# Antibody variants against an ArnR1-like winged helix-turn-helix protein

The target was an ArnR1-like winged helix-turn-helix domain-containing protein from Euryarchaeota.

Target sequence: MAELLESDRIKLEILKVLSNGKVYSFYLLSKLLKTNYNTIKKNCFFLELLGLVEIVKVEREESATGIPSYRIRITKKGLDVMNRIRRKLNLP

Starting Fv, numbered sequentially along each chain: VH: QVQLVQSGAEVKKPGSSVKVSCKASGYSFGNEVLHWVRQAPGQGLEWMGEIIPGYGSTDYNQRFKGRVTITADESTSTAYMELSSLRSEDTAVYYCARANHDMLGAFDIWGQGTLVTVSS VL: DIVMTQTPLSLSVTPGQPASISCRSSQSLTDSDGDTALHWYLQKPGQSPQLLIYEASNRFSGVPDRFSGSGSGTDFTLKISRVEAEDVGVYYCMQASITSATFGQGTKLEIK

Structure prediction before any mutation:
């Protein structure tokens, strides 16, 4: 898992941003990483399949706009994986 | 209730600077992108730039590069737009607007507008 | 740089009749999943702009159902099925990209 992620810059940048433990939206990640929204969305769902992030969908009726909204945060597993990658690559 | 409330109208001389404020309430100020848009008399809307207040990340319309500075103060939930080296062509109403992150950046809340008049 | 072109620039409509406004972008605004960063605003006389339609086809809260948006890629349309006096104003399309936003020139709607 860590070896596969080492060469995947987009997934690493997503995990790096999420490493402060805060909750984000896909839109905010897109703006912060200057990366297309669809690309962020696809990579975040892939990270969730790996158990590295948790995605919560706010249902349409509970959303202020009536559309689905996604919130994402890093999991403990995701933090552990990211820390191993940082050590291996000698990153901060 | 989500609102953006802007500072009052200003009259400025050519060559000076203006700093317009935009105070946010009712939402998480640091995490929503906030934009500045202007409208010269009888003209359309012109995007000036944006800020993510909690991160200080900005982007500017190339037309204004070097003259526009957008800042934010999270402690007061207030964003600022400063336009320098003012010209008569900068006479306009200046709006702040919130981009809603659940609507791919649609501007769902707008300030009331601030008239800046540049005259000698 | 993305260029947004609206047609017509001015529209005069008899009350109760339909209206249609076109917006064309110089680049596709639709991604492979169909997500489209194209939004419509109305600026009524003397007011700030207000959101009407987001993501090409979704009505914003409180917008009457006589307003509808459609389109994808580079071509988008705002329709008003039956124009009312309160619909007078200037309509703008806007693209929202990662680092910028761009408005169309605006379409002034008047009642005749």

All structures described here, and all gains, losses and ties in binding, were computed rather than measured.

## VH A99Y and VL I98L

The first mutant changed VH Ala99, which grazed target Tyr27, and VL Ile98, which lay against target Lys34, Thr35 and Asn36 and made a backbone hydrogen bond to Lys31. Relative to the starting design, the pair made the predicted interaction weaker. No reliable pose emerged, so contacts could not explain the loss. Neither change was kept.

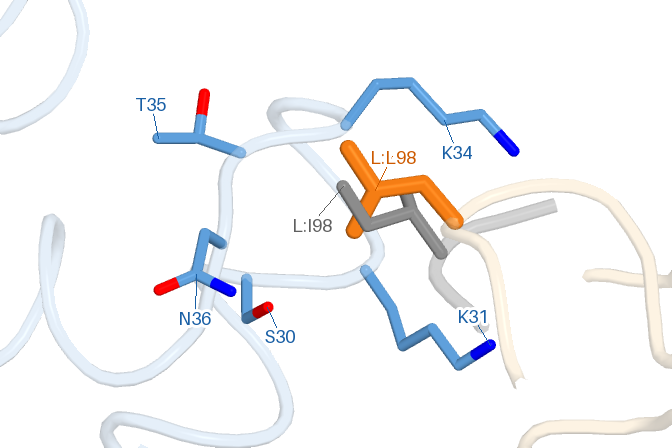
VL I98L near target Lys31, Lys34, Thr35 and Asn36, with the old side chain gray, the new one orange and the target residues blue. Only one of the repeated predictions is pictured each time, with dashes for its possible hydrogen bonds; the description keeps to bonds found in a majority of the models.

## VH N31D and VL I98Q

VH Asn31, in slight contact with target Leu28, became aspartate, while VL Ile98, on the target's Lys34–Asn36 loop, became glutamine. Per the model, these changes probably enhanced recognition of the target. VH Asp31 formed a salt bridge with target Lys22, whereas VL Gln98 only brushed target Lys31 and Asn36, and VH Asp59 lost its bridge to target Lys34. The new charge pair may have outweighed the losses, though neither change was tested alone. Both were carried forward.

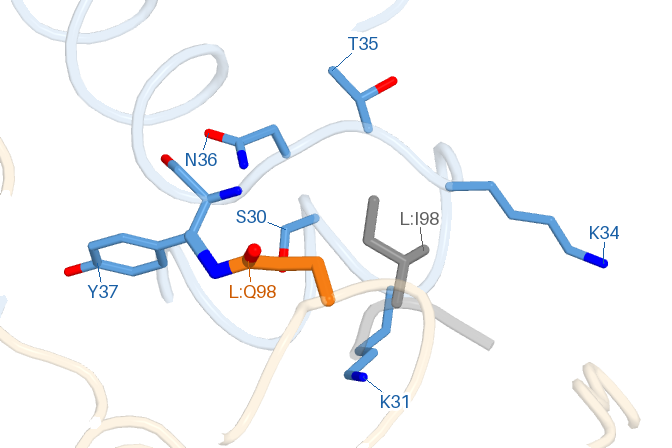
VL I98Q beside target Lys31, Lys34, Thr35 and Asn36.

## VH H101Q

In CDR-H3, VH His101 hydrogen-bonded to target Ser25 and rested against Ser25, Tyr27 and Leu28. The sequence containing H101Q was predicted to bind more tightly. Glutamine kept the hydrogen bond and the packing against target Ser25 and Tyr27, but left Leu28. No added contact explained the gain; perhaps the flexible amide made the same bond with less strain. The change was kept.

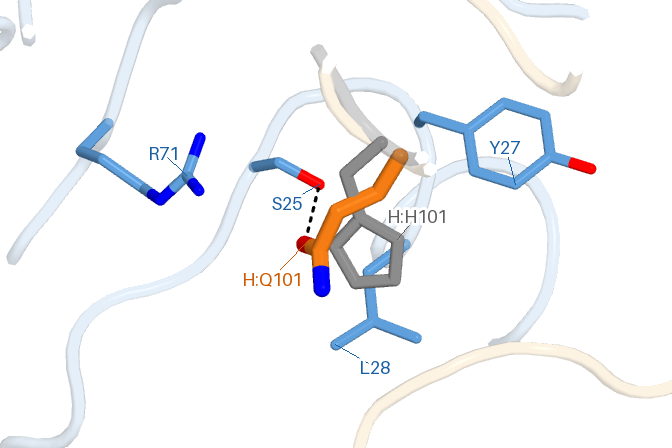
VH H101Q with target Ser25, Tyr27, Leu28 and Arg71.

## VH Y55F and VL D31E

VH Tyr55 hydrogen-bonded to target Tyr24 and packed against Tyr24 and Leu32; VL Asp31 touched target Asn38 and paired with Lys41. What the two changes produced was weaker predicted binding. VH Phe55 and VL Glu31 preserved the packing but lost the hydrogen bond and salt bridge, respectively. The missing hydroxyl, the longer acid or both probably mattered, and the mutant was dropped.

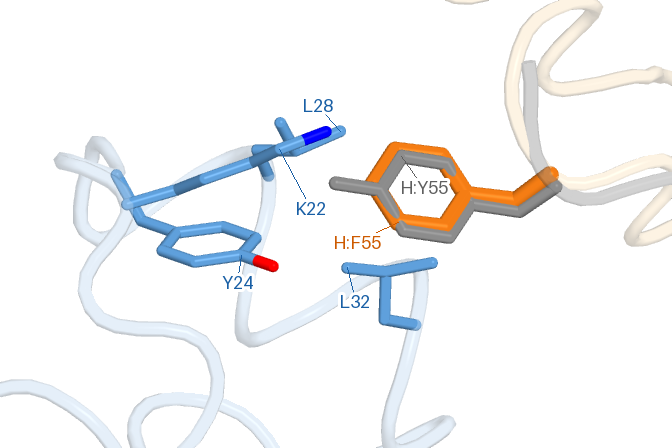
VH Y55F among target Lys22, Tyr24, Leu28 and Leu32.

## VH Q101Y

Tyrosine replaced VH Gln101, which bonded to target Ser25 and lay against Tyr27. Relative to the best design so far, Q101Y made the modelled interaction far weaker. The ring contacted target Ser25, Tyr27 and Arg71, but the hydrogen bond moved from Ser25 to Arg71. This suggested that a well-placed partner for Ser25 was worth more than extra surface. Glutamine stayed.

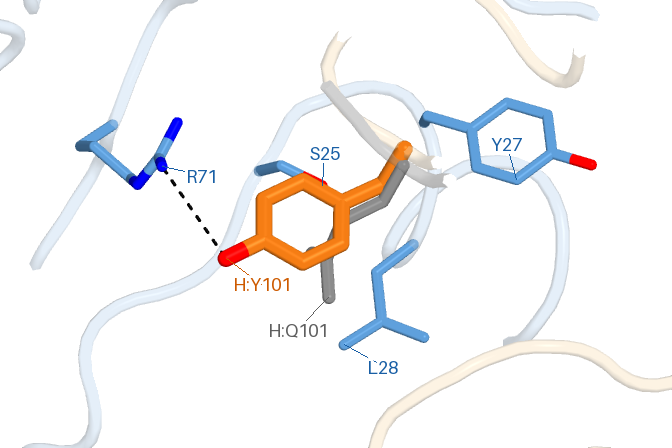
VH Q101Y with target Ser25, Tyr27, Leu28 and Arg71.

## VH S57D and VL S100I

Both serines skimmed target Lys31, and VH Ser57 also skimmed Lys34. Per the model, replacing them probably left recognition about the same. VH Asp57 grazed target Leu32, VL Ile100 found no lasting contact, and VH Asp59 regained its bridge to target Lys34. Both new side chains seemed too peripheral to matter, and neither was adopted.

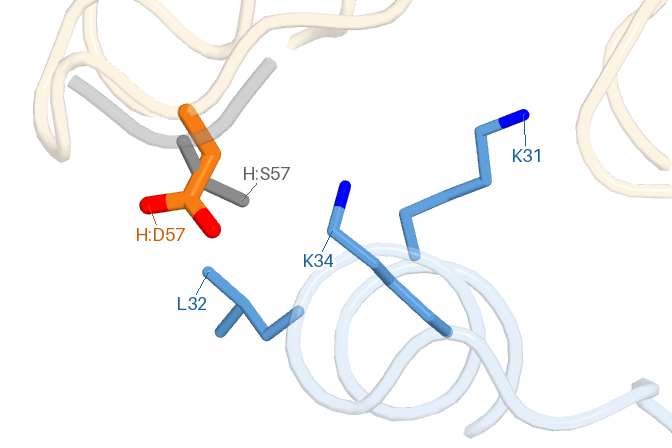
VH S57D near target Lys31, Leu32 and Lys34.

## VH Y55M/G105V

This mutant changed VH Tyr55, the partner of target Tyr24 and Leu32, and VH Gly105, which lightly touched target Tyr27. The resulting sequence was predicted to bind far more loosely. It gave no trustworthy pose and was discarded. Loss of the aromatic ring and its hydroxyl, or crowding in CDR-H3, were only possible explanations.

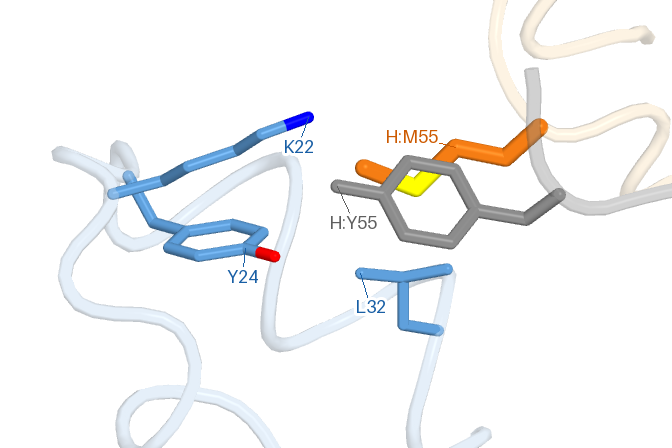
VH Y55M beside target Lys22, Tyr24 and Leu32.

## VH E50W/G105Y

Aromatic residues replaced VH Glu50, which packed and formed a salt bridge with target Lys31, and VH Gly105, next to target Tyr27. What E50W/G105Y produced was much weaker computed binding. The complex could not be placed with confidence. Removing the lysine's charge partner or adding so much bulk could have been responsible, and neither change was retained.

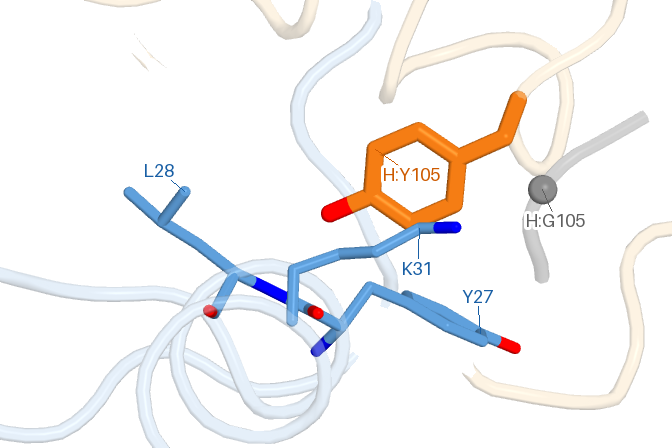
VH G105Y near target Tyr27, Leu28 and Lys31.

## VH Q101N and VL T99H

VH Gln101 engaged target Ser25 and Tyr27, while VL Thr99 made a backbone hydrogen bond to target Lys31 and rested on Lys34 and Thr35. Relative to the best design so far, changing both made the predicted interaction weaker. VH Asn101 and VL His99 made only glancing contacts. Asparagine was probably too short to bond with target Ser25, although the CDR-L3 losses may also have counted. The mutant was set aside.

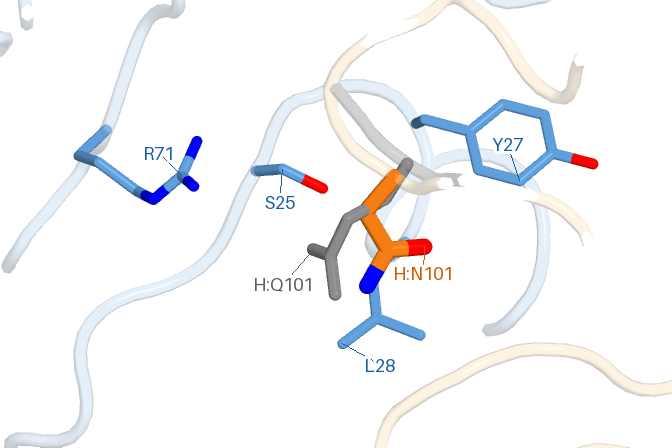
VH Q101N with target Ser25, Tyr27, Leu28 and Arg71.

## VL A96I/Q98I

In CDR-L3, VL Ala96 had no persistent target contact, and VL Gln98 only brushed target Lys31 and Asn36. Per the model, isoleucine at both positions probably enhanced recognition. VL Ile96 just reached target Tyr27, and VL Ile98, the starting residue, recovered its backbone bond to target Lys31 and its packing along Lys34–Asn36.

Elsewhere, VH Asp31 met target Leu28 and renewed its bridge to Lys22, and VH Asp59 paired with target Lys34, though VL Asp31 lost target Lys41. Better packing along the target loop plausibly helped, but the two changes were not separated. Both were carried forward.

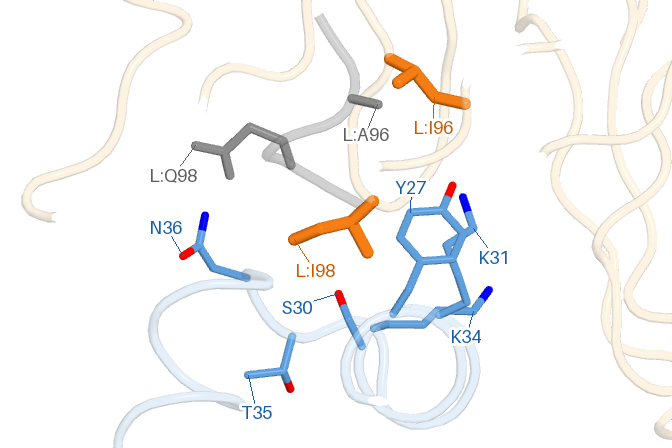
VL A96I/Q98I with target Tyr27, Lys31, Lys34, Thr35 and Asn36.

## VL D31R/I98E

VL Asp31 lay against target Asn38, and VL Ile98 held target Lys31 and the adjoining loop. The sequence containing D31R/I98E bound more loosely in the model. VL Arg31 made no stable contact, VL Glu98 kept only target Lys34 and Thr35, and VL Ser32 lost its bond to target Asn38. Repulsion of arginine by target Lys41 and Lys42 may have compounded the poorer loop fit. Neither change was kept.

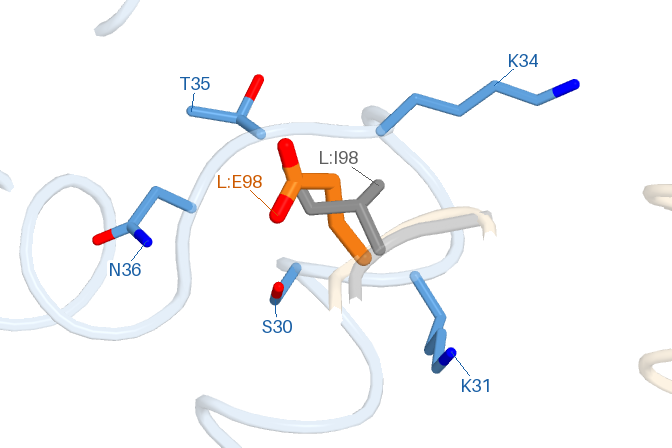
VL I98E beside target Lys31, Lys34, Thr35 and Asn36.

## VL Y54H/I98Y

Framework residue VL Tyr54 hydrogen-bonded to target Thr65 and packed against Thr65 and Ile67; VL Ile98 covered target Lys34–Asn36. What Y54H/I98Y produced was essentially unaltered predicted binding. VL His54 lost steady contact, while VL Tyr98 kept the loop packing without the backbone bond. Gains elsewhere, including a bridge from VL Asp31 to target Lys41, may have compensated. The best design so far stood.

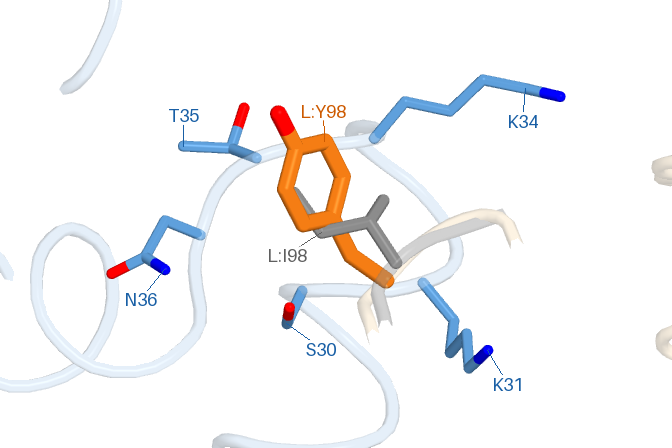
VL I98Y beside target Lys31, Lys34, Thr35 and Asn36.

## VH S57D/D59Y

In CDR-H2, VH Ser57 grazed target Lys34 and VH Asp59 formed a salt bridge with it. Relative to the best design so far, S57D/D59Y made the computed interaction neither appreciably stronger nor weaker. VH Asp57 took over the bridge, and VH Tyr59 leaned on the same lysine. The charge could apparently come from either position. The pair was not adopted.

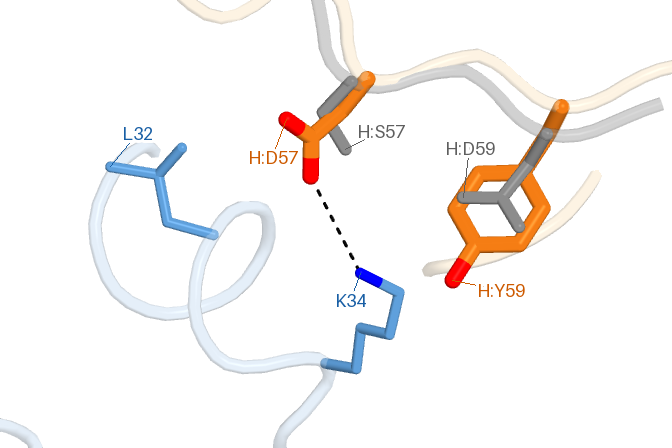
VH S57D/D59Y near target Leu32 and Lys34.

## VH I52F/D59Y

VH Ile52 sat against target Lys31 and Leu32, and VH Asp59 paired with target Lys34. The sequence containing I52F/D59Y was predicted to bind much more loosely. VH Phe52 contacted target Leu28 and Leu32, and VH Tyr59 touched target Lys34 without a replacement salt bridge. Bridges from VH Asp31 to target Lys22 and VL Asp33 to target Lys41 also disappeared. The phenyl ring may have shifted the fit against the helix, but the lost charge could share the blame. Both changes were dropped.

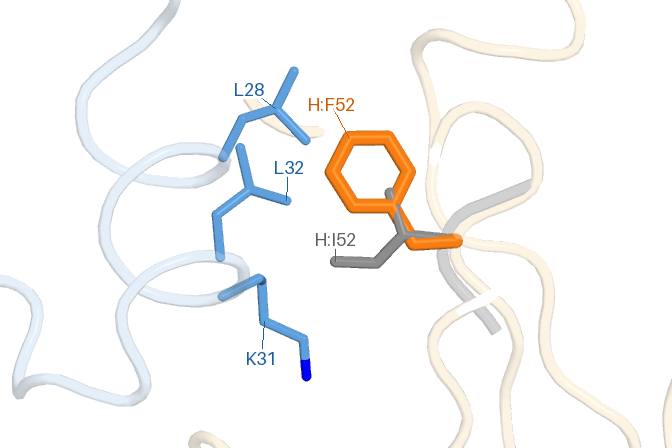
VH I52F with target Leu28, Lys31 and Leu32.

## VH D59E/Q101L

This mutant lengthened VH Asp59, the partner of target Lys34, and put leucine at VH Gln101, beside target Ser25 and Tyr27. Per the model, the pair probably impaired recognition severely. No dependable pose was available to show why, though leucine's inability to form a side-chain hydrogen bond fitted the earlier results at that position. The mutant was not kept.

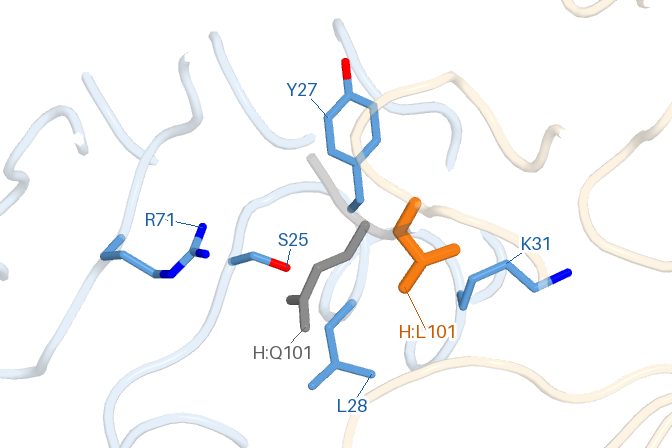
VH Q101L near target Ser25, Tyr27, Leu28 and Arg71.

## VH N31D/H101Q and VL A96I

The best design overall carried these three changes, with VL Ile98 back as it began. It ranked far above the start in predicted binding, and its interface was modelled with confidence.

Final sequence: VH: QVQLVQSGAEVKKPGSSVKVSCKASGYSFGDEVLHWVRQAPGQGLEWMGEIIPGYGSTDYNQRFKGRVTITADESTSTAYMELSSLRSEDTAVYYCARANQDMLGAFDIWGQGTLVTVSS VL: DIVMTQTPLSLSVTPGQPASISCRSSQSLTDSDGDTALHWYLQKPGQSPQLLIYEASNRFSGVPDRFSGSGSGTDFTLKISRVEAEDVGVYYCMQISITSATFGQGTKLEIK

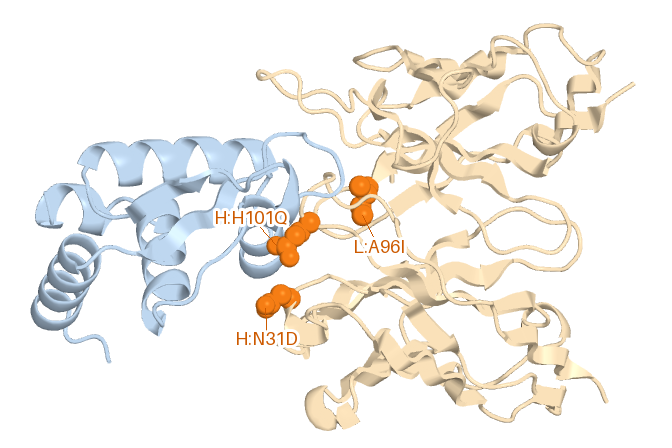
The whole final complex, with the target pale blue, the binder pale orange and the side chains of VH N31D/H101Q and VL A96I as orange spheres.

## What the predictions favored

The predictions favored acidic side chains facing the target's basic ones: VH Asp31, Glu50, Asp59 and Asp102 met target Lys22, Lys31, Lys34 and Arg71, respectively, and VL Asp33 and Asp35 met target Lys41. Of these, VH Asp102 and the two VL aspartates were never varied, and the acid facing Lys34 could move to VH position 57.

Between the charges, the clearest preference was for glutamine at VH 101, hydrogen-bonded to target Ser25. Evidence from paired changes also favored VH Tyr55 against target Tyr24, aliphatic VH Ile52 on target Lys31 and Leu32, and VL Ile96 with Ile98, the latter covering target Lys34–Asn36. Tyrosine at VL 98 was tolerated alongside VL Y54H.

The predictions argued most directly against tyrosine at VH 101. With less certainty about individual causes, they also disfavored shorter or nonpolar residues there, added bulk at VH 50, 52, 99 or 105, removal of the VH Tyr55 hydroxyl, and a longer or positively charged side chain at VL 31.